The target is an outer membrane efflux protein from Paraburkholderia.

Target sequence: MEVQQYRLDEARQQVGLDVWKSYQALQTGIENVGNAAALLQIAHRSFDAAKRRYAAGVGNMLELLNAQSSLSDANRQRIQVLTDWRAARLDLAAKMGRLEVNDLHVGSH

Starting binder sequence: SRRELAESFVEALETARRARRGNPPRARRALRRAAAIMRRLGRPEIAEIILEPAGSPRISPRELDDLLEFARELV

A model of the two together, with the target as the first chain:
């Protein structure tokens, strides 16, 4: 009896830890989405400034090319972090389902 | 492959640099080829930047050097 109770308690603790880890991963994903949005805004402004400087003859083509490349990288990163955030949401929902069998409505997905 | 396209891009820019003074039409054709390679690499916005100097009959050595420096990041 005590060995069965110890093993059952350990299994319950492990499920709780998995949910907690998935929740922390989701919080990181939310932060990454916010950071990617801020980076994209900065890259847009830098590209617009590089375009104006090049057209005015006070910037060079390398500055313009690098600013465009950074904007493209920021766009690709935004797509990636949105994908990761969606995956983290699904992972948390799966972990929550193992914690509670009838809890299919928690965190509408 | 992506590596082969990046190498062709550098080769097109070097052709444009070599032809700049003695054969400007050849240099312009090489720059159009370089722009086409950027489109094939999924960078149409870079291709448009390459072609913006097309209003000048000559391409400055500085702009070709800028393009070649940028190209080093692709190889």

Every structure and outcome described here was computed, and none rests on a binding measurement.

## Variant 1: R43I, E52D and E69D

Three binder positions changed together. R43, in a loop, lay near the like-charged target R76. E52, in helix 3, had no steady contact, and E69, in helix 4, packed against target L62. In predicted binding, the advantage went to the parent sequence (the best design so far, here the starting one), which was kept. The variant could not be placed confidently on the target. Any relief of repulsion at position 43 was evidently not enough, but the loss could not be assigned to one change.

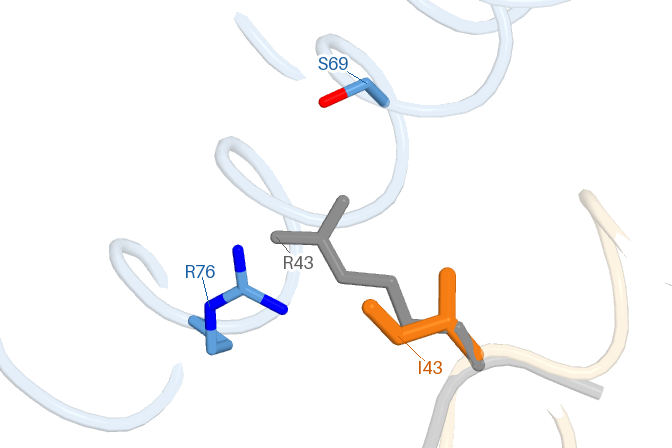
R43I near target S69 and R76, with the variant laid onto the earlier pose, the old side chain gray, the new one orange and target residues blue. In every panel, a dashed line is a polar contact in that particular model; the text counts only contacts that most of the models share.

## Variant 2: R62Q

Binder R62, in helix 4, made no lasting contact with the target. The R62Q mutant looked like a wash in the predictions, and the parent sequence stayed. Glutamine found no steady partner either, which probably explained why the positive charge could go without consequence.

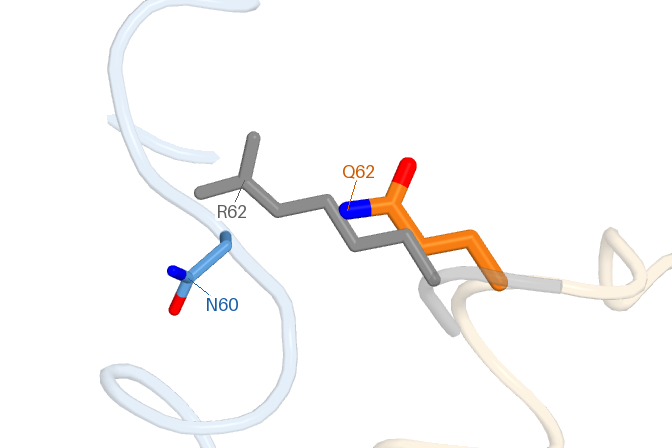
R62Q with target N60.

## Variant 3: F70Y

Binder F70, in helix 4, packed against target L65 and S69. With F70Y introduced, the predicted affinity of the binder for the target rose, and this variant became the parent sequence. Tyrosine kept the packing on L65 and formed a hydrogen bond to S69. The added hydroxyl likely suited a spot where a hydrophobic side chain and a polar one sat a helical turn apart on the target.

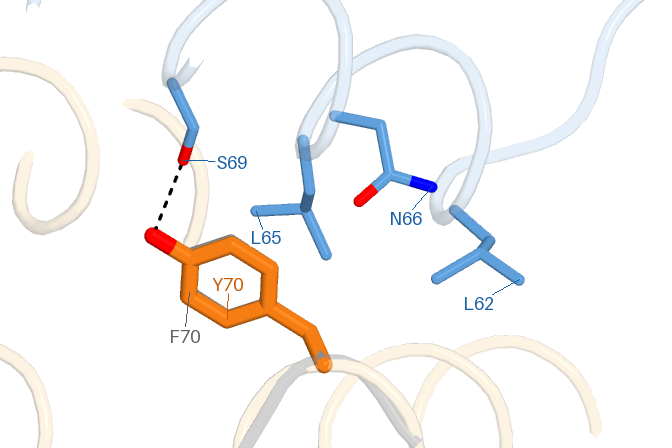
F70Y with target L62, L65, N66 and S69.

## Variant 4: D66K

Binder D66, in helix 4, hydrogen-bonded to the backbone of target M61 and L62 and packed against both residues. Between D66K and the parent sequence, modelled binding favored the parent. The binder took a different pose, in which lysine formed a salt bridge with target D91. Aspartate can accept hydrogen bonds from exposed backbone NH groups near the start of a helix, whereas lysine cannot. The new salt bridge apparently did not make up for that loss.

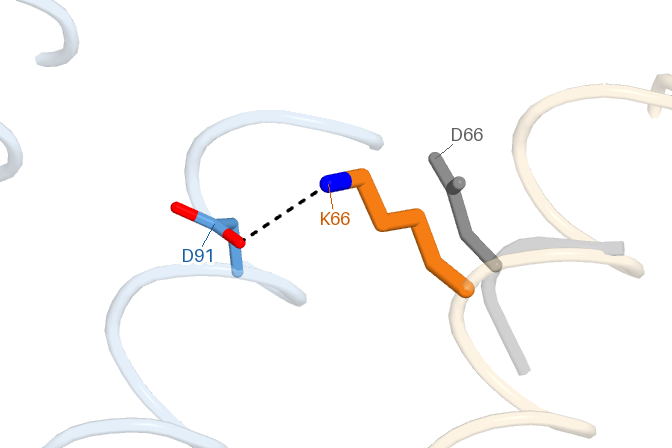
D66K with target D91, the old binder laid onto the new pose.

## Variant 5: Y70W

Binder Y70 rested on target L65 and hydrogen-bonded to S69. The Y70W mutant looked like a step backward in predicted binding and was dropped. Tryptophan packed on target L62 and L65 and hydrogen-bonded to target N66 instead of S69. Meanwhile, binder D66 lost both backbone hydrogen bonds and its packing on target M61. The larger ring seemed to gain its own contacts at the expense of a neighbor one turn away.

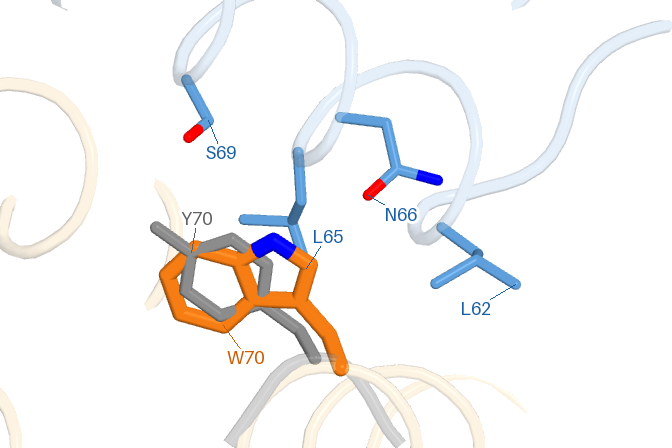
Y70W with target L62, L65, N66 and S69.

## Variant 6: E63S

Binder E63, in helix 4, hydrogen-bonded to target Y54 and lay against M61. With E63S in place, predicted affinity fell sharply, and the change was discarded. No reliable binding pose emerged. Serine can form hydrogen bonds, but it was probably too short to reach the tyrosine hydroxyl or cover the methionine.

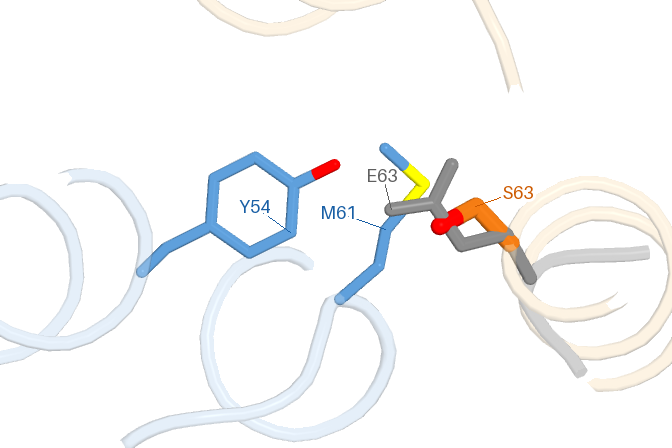
E63S with target Y54 and M61.

## Variant 7: P53V

Binder P53, in helix 3, packed against target M61. Set against the parent sequence, P53V had the advantage in predicted binding and was carried forward. Valine packed on the same methionine, so the contacts did not explain the gain. One possibility was that replacing proline restored a backbone NH and eased strain in the helix while keeping a small hydrophobic side chain.

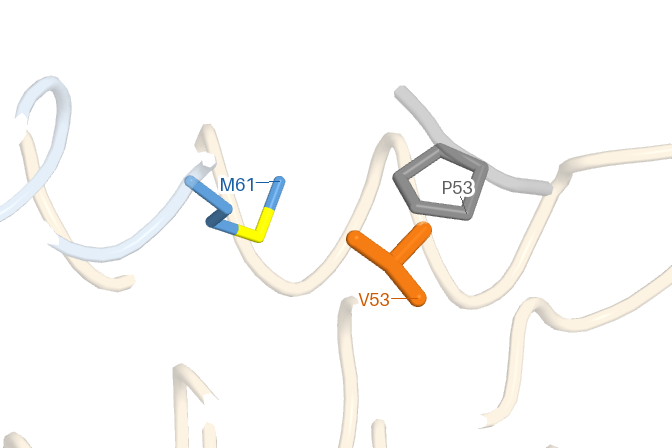
P53V with target M61.

## Variant 8: D66F

Binder D66 combined packing on target M61 and L62 with hydrogen bonds to their backbone. As modelled, the D66F mutant looked like a large step backward and was set aside. It had no well-defined position on the target. Although the neighboring target side chains were hydrophobic, a bulky ring with no hydrogen-bond acceptor was likely a poor match for the polar backbone beside them.

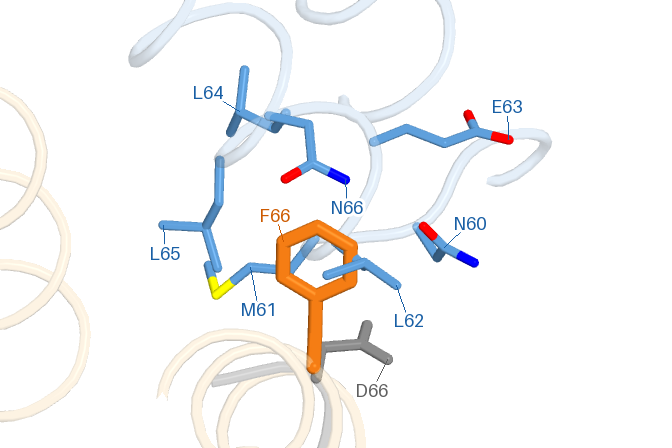
D66F, laid onto the earlier pose, with target N60 through N66.

## Variant 9: I46A

Binder I46, in helix 3, packed against target L65 and Q68. Once I46A was introduced, computed affinity dropped steeply, leaving the parent sequence in place. The model offered no convincing complex. Alanine favors helices, so the likelier cause was the loss of the hydrophobic bulk that had filled the space against those two target residues.

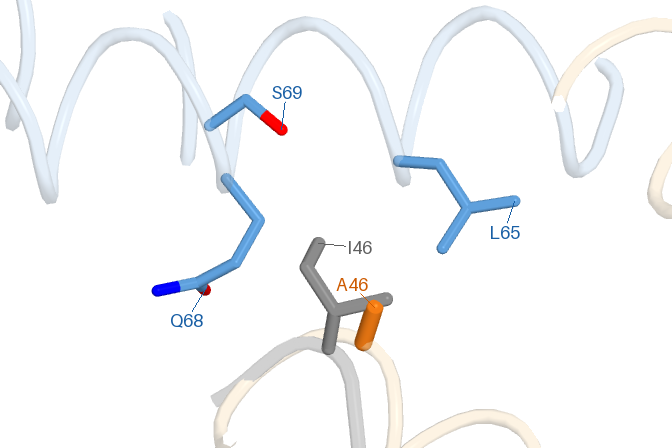
I46A with target L65, Q68 and S69.

## Variant 10: E63L

Binder E63 bridged target Y54, through a hydrogen bond, and M61, through packing. In the predicted comparison with E63L, the parent sequence held a wide advantage. The variant's placement on the target was uncertain. Leucine offered bulk for the methionine but no partner for the tyrosine hydroxyl. Together with the serine result, this suggested that the position needed both enough reach and a polar tip.

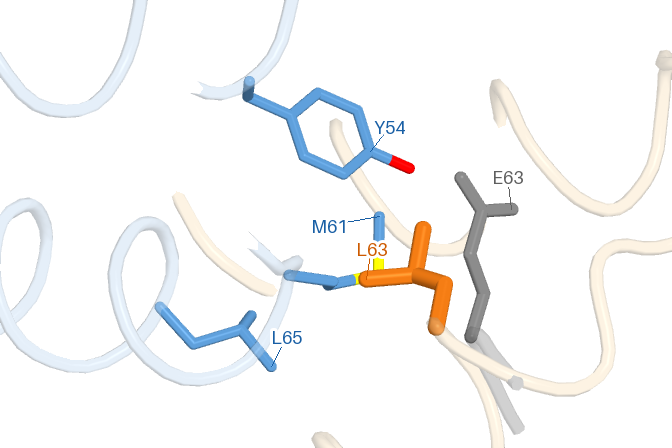
E63L, laid onto the earlier pose, with target Y54, M61 and L65.

## Variant 11: Y70L

The ring of binder Y70 lay on target L65, with its hydroxyl bonded to S69. The Y70L mutant looked like a major setback in the predictions and was not kept. It did not settle into a dependable pose. Phenylalanine had worked without a hydroxyl, so the missing hydrogen bond was unlikely to be the whole reason. The site appeared to prefer a flat aromatic ring, and tyrosine suited it best of the four residues tried.

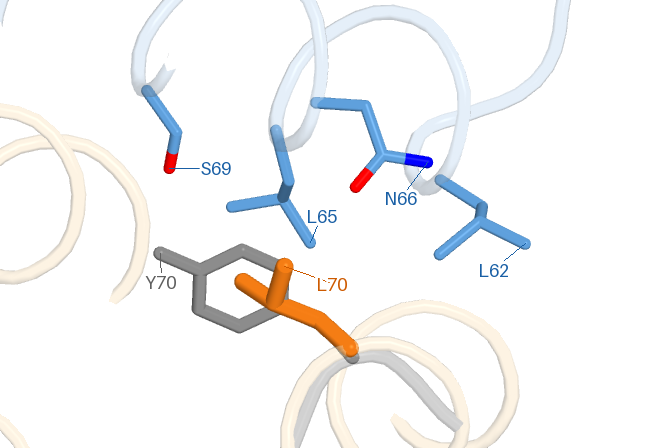
Y70L, laid onto the earlier pose, with target L62, L65, N66 and S69.

## Variant 12: D66N

The carboxylate of binder D66 was hydrogen-bonded to the backbone of target M61 and L62. With D66N introduced, predicted affinity fell a long way, and aspartate was retained. No trustworthy pose was found. Asparagine is nearly the same size, but it loses the charge and swaps one acceptor oxygen for a donor group. Taken with lysine and phenylalanine, this pointed to the carboxylate itself as the important feature.

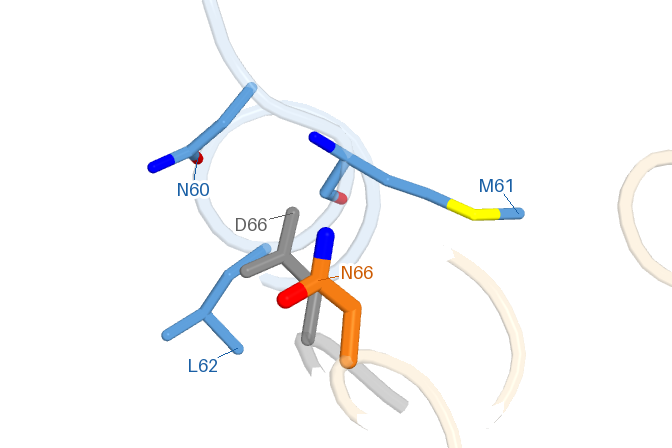
D66N with target N60, M61 and L62.

## Variant 13: R43F

In the parent sequence, the binder's loop residue R43 only grazed target S69. Between that sequence and R43F, the advantage in predicted binding stayed with the parent. Phenylalanine packed against target S72, so the contacts gave no clear reason for the decline. A hydrophobic ring may have been poorly suited to this polar edge of the site.

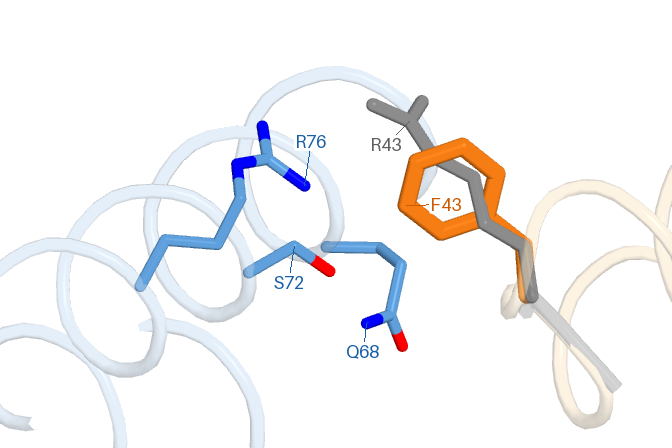
R43F with target Q68, S72 and R76, the old binder laid onto the new pose.

## Variant 14: I46V

Binder I46 sat against target L65 and Q68. In modelled binding, the I46V mutant looked like a big step backward and was rejected. Valine still touched both residues, but binder E45 lost its hydrogen bond to target S72, and binder I49 lost its packing on Q68. Removing a single carbon may have altered how helix 3 sat on the target. As with alanine, a smaller side chain seemed unable to fill the space.

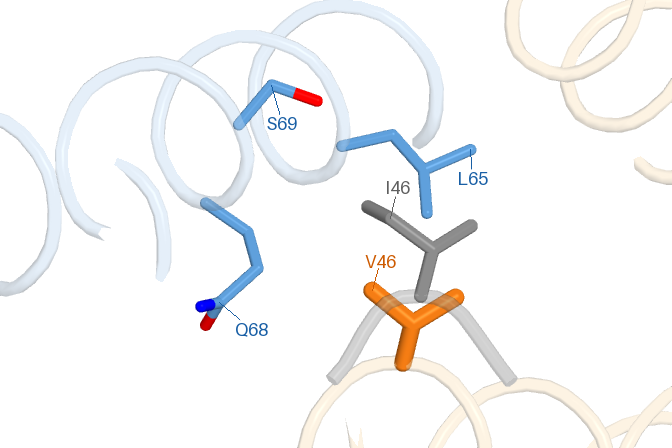
I46V with target L65, Q68 and S69.

## Variant 15: R62N

Binder R62 still had no consistent partner on the target. With R62N introduced, predicted affinity held steady, and the parent sequence was unchanged. Asparagine, like glutamine earlier, made no stable contact. The position appeared to lie outside the working interface and to tolerate polar residues of different lengths.

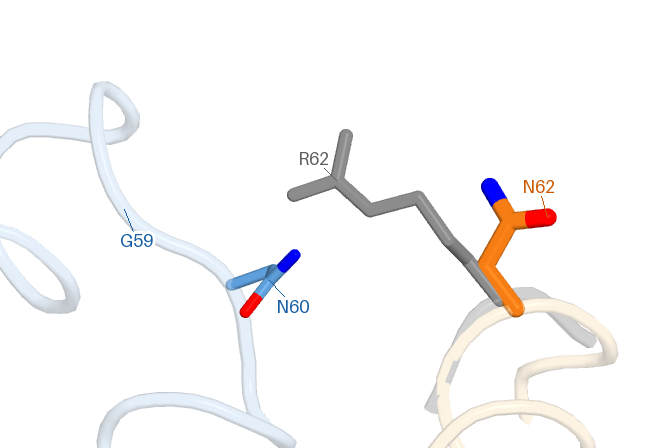
R62N with target G59 and N60.

## Variant 16: E63A

Binder E63 supplied a hydrogen bond to target Y54 and packing on M61. The predictions put the parent sequence far ahead of E63A. This variant could not be positioned with any certainty. Alanine had neither reach nor a polar group, which fitted the explanation suggested by serine and leucine.

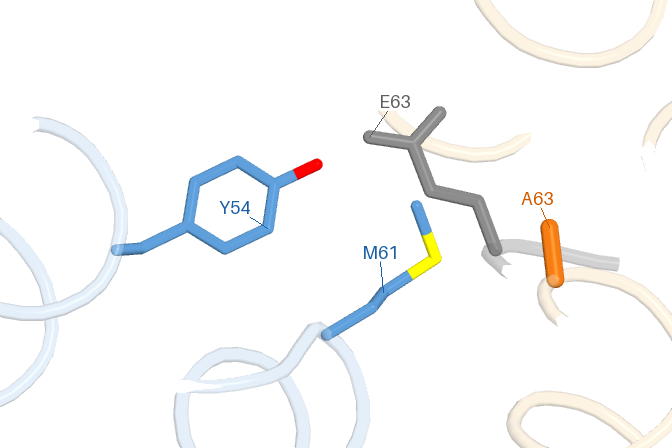
E63A with target Y54 and M61.

## Variant 17: I49N

Binder I49, in helix 3, packed against target M61, L65 and Q68. The I49N mutant looked like a severe loss in predicted binding and was left behind. Asparagine still touched M61 and L65, and it formed a hydrogen bond to Q68. That bond probably could not repay the cost of burying a polar amide against two hydrophobic side chains.

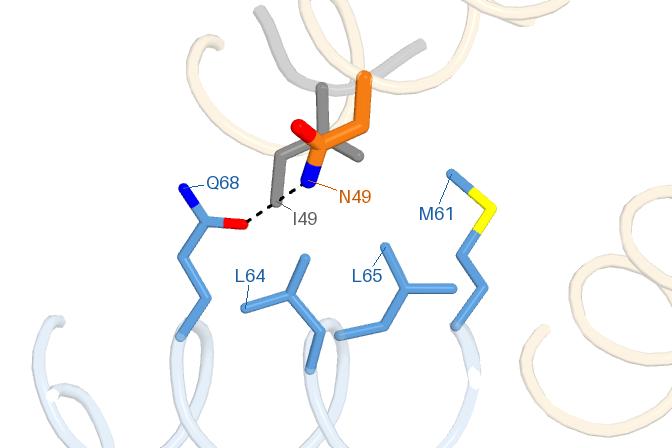
I49N with target M61, L64, L65 and Q68.

## Variant 18: E45G, E52L and E63D

In binder helix 3, E45 packed on target Q68 and hydrogen-bonded to S72, while E52 had no steady contact. In helix 4, E63 hydrogen-bonded to target Y54 and packed on M61. With all three changes introduced, predicted affinity rose, and the variant became the parent sequence.

The pose shifted. Binder G45 only brushed target F47 and Q68, while L52 packed on target K51 and Y54. Binder D63 kept the hydrogen bond to Y54 and packed on both Y54 and M61. Elsewhere, binder E48 gained a salt bridge with target K51, I49 reached target F47, and V53 moved from target M61 to Y54. Binder I46 lost its packing on target L65, and D66 lost its hydrogen bond to the M61 backbone.

Broader coverage of target F47, K51 and Y54 plausibly outweighed those losses. None of the three changes was tested alone, so none could be credited separately.

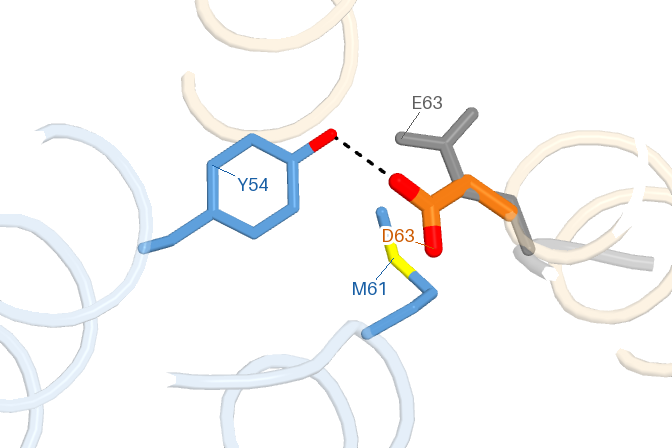
E63D with target Y54 and M61.

## The final design and the target's preferences

The best design overall was variant 18, which carried E45G, E52L, P53V, E63D and F70Y. It was predicted to bind far better than the starting design, with a confidently modelled interface.

Final binder sequence: SRRELAESFVEALETARRARRGNPPRARRALRRAAAIMRRLGRPGIAEIILLVAGSPRISPRDLDDLLEYARELV

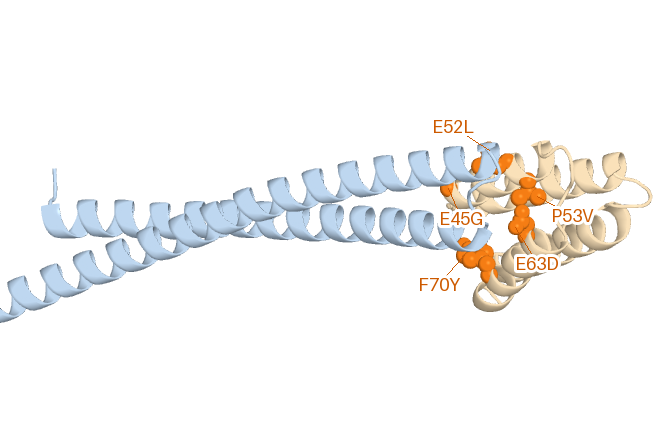
The whole final complex, with the target pale blue, the binder pale orange and the side chains that differ from the start as orange spheres.

The final site was a largely hydrophobic helical surface made of target F47, K51, Y54, M61, L62, L64, L65 and Q68. On binder helix 3, the predictions favored isoleucine at 46, against target Q68, and a hydrophobic residue at 49, where isoleucine touched F47, M61, L64, L65 and Q68. Valine was preferred to proline at 53. Binder L52 on target K51 and Y54, and the salt bridge from binder E48 to K51, appeared only in the last combination, so their individual value remained uncertain.

On binder helix 4, the predictions favored an acidic residue at 63 that could hydrogen-bond to target Y54, and aspartate at 66, beside target M61 and L62. Binder L67 added packing on M61. Tyrosine was the preferred residue at 70, although neither its contacts nor the backbone hydrogen bonds of D66 were evident in the final pose. Binder position 62 tolerated both polar replacements.

The predictions argued against shrinking binder position 46, making 49 polar, removing the carboxylate at 63 or 66, and placing leucine or tryptophan at 70 or phenylalanine at 43. Overall, they favored well-fitted hydrophobic side chains over the middle of the site, with short acidic ones alongside.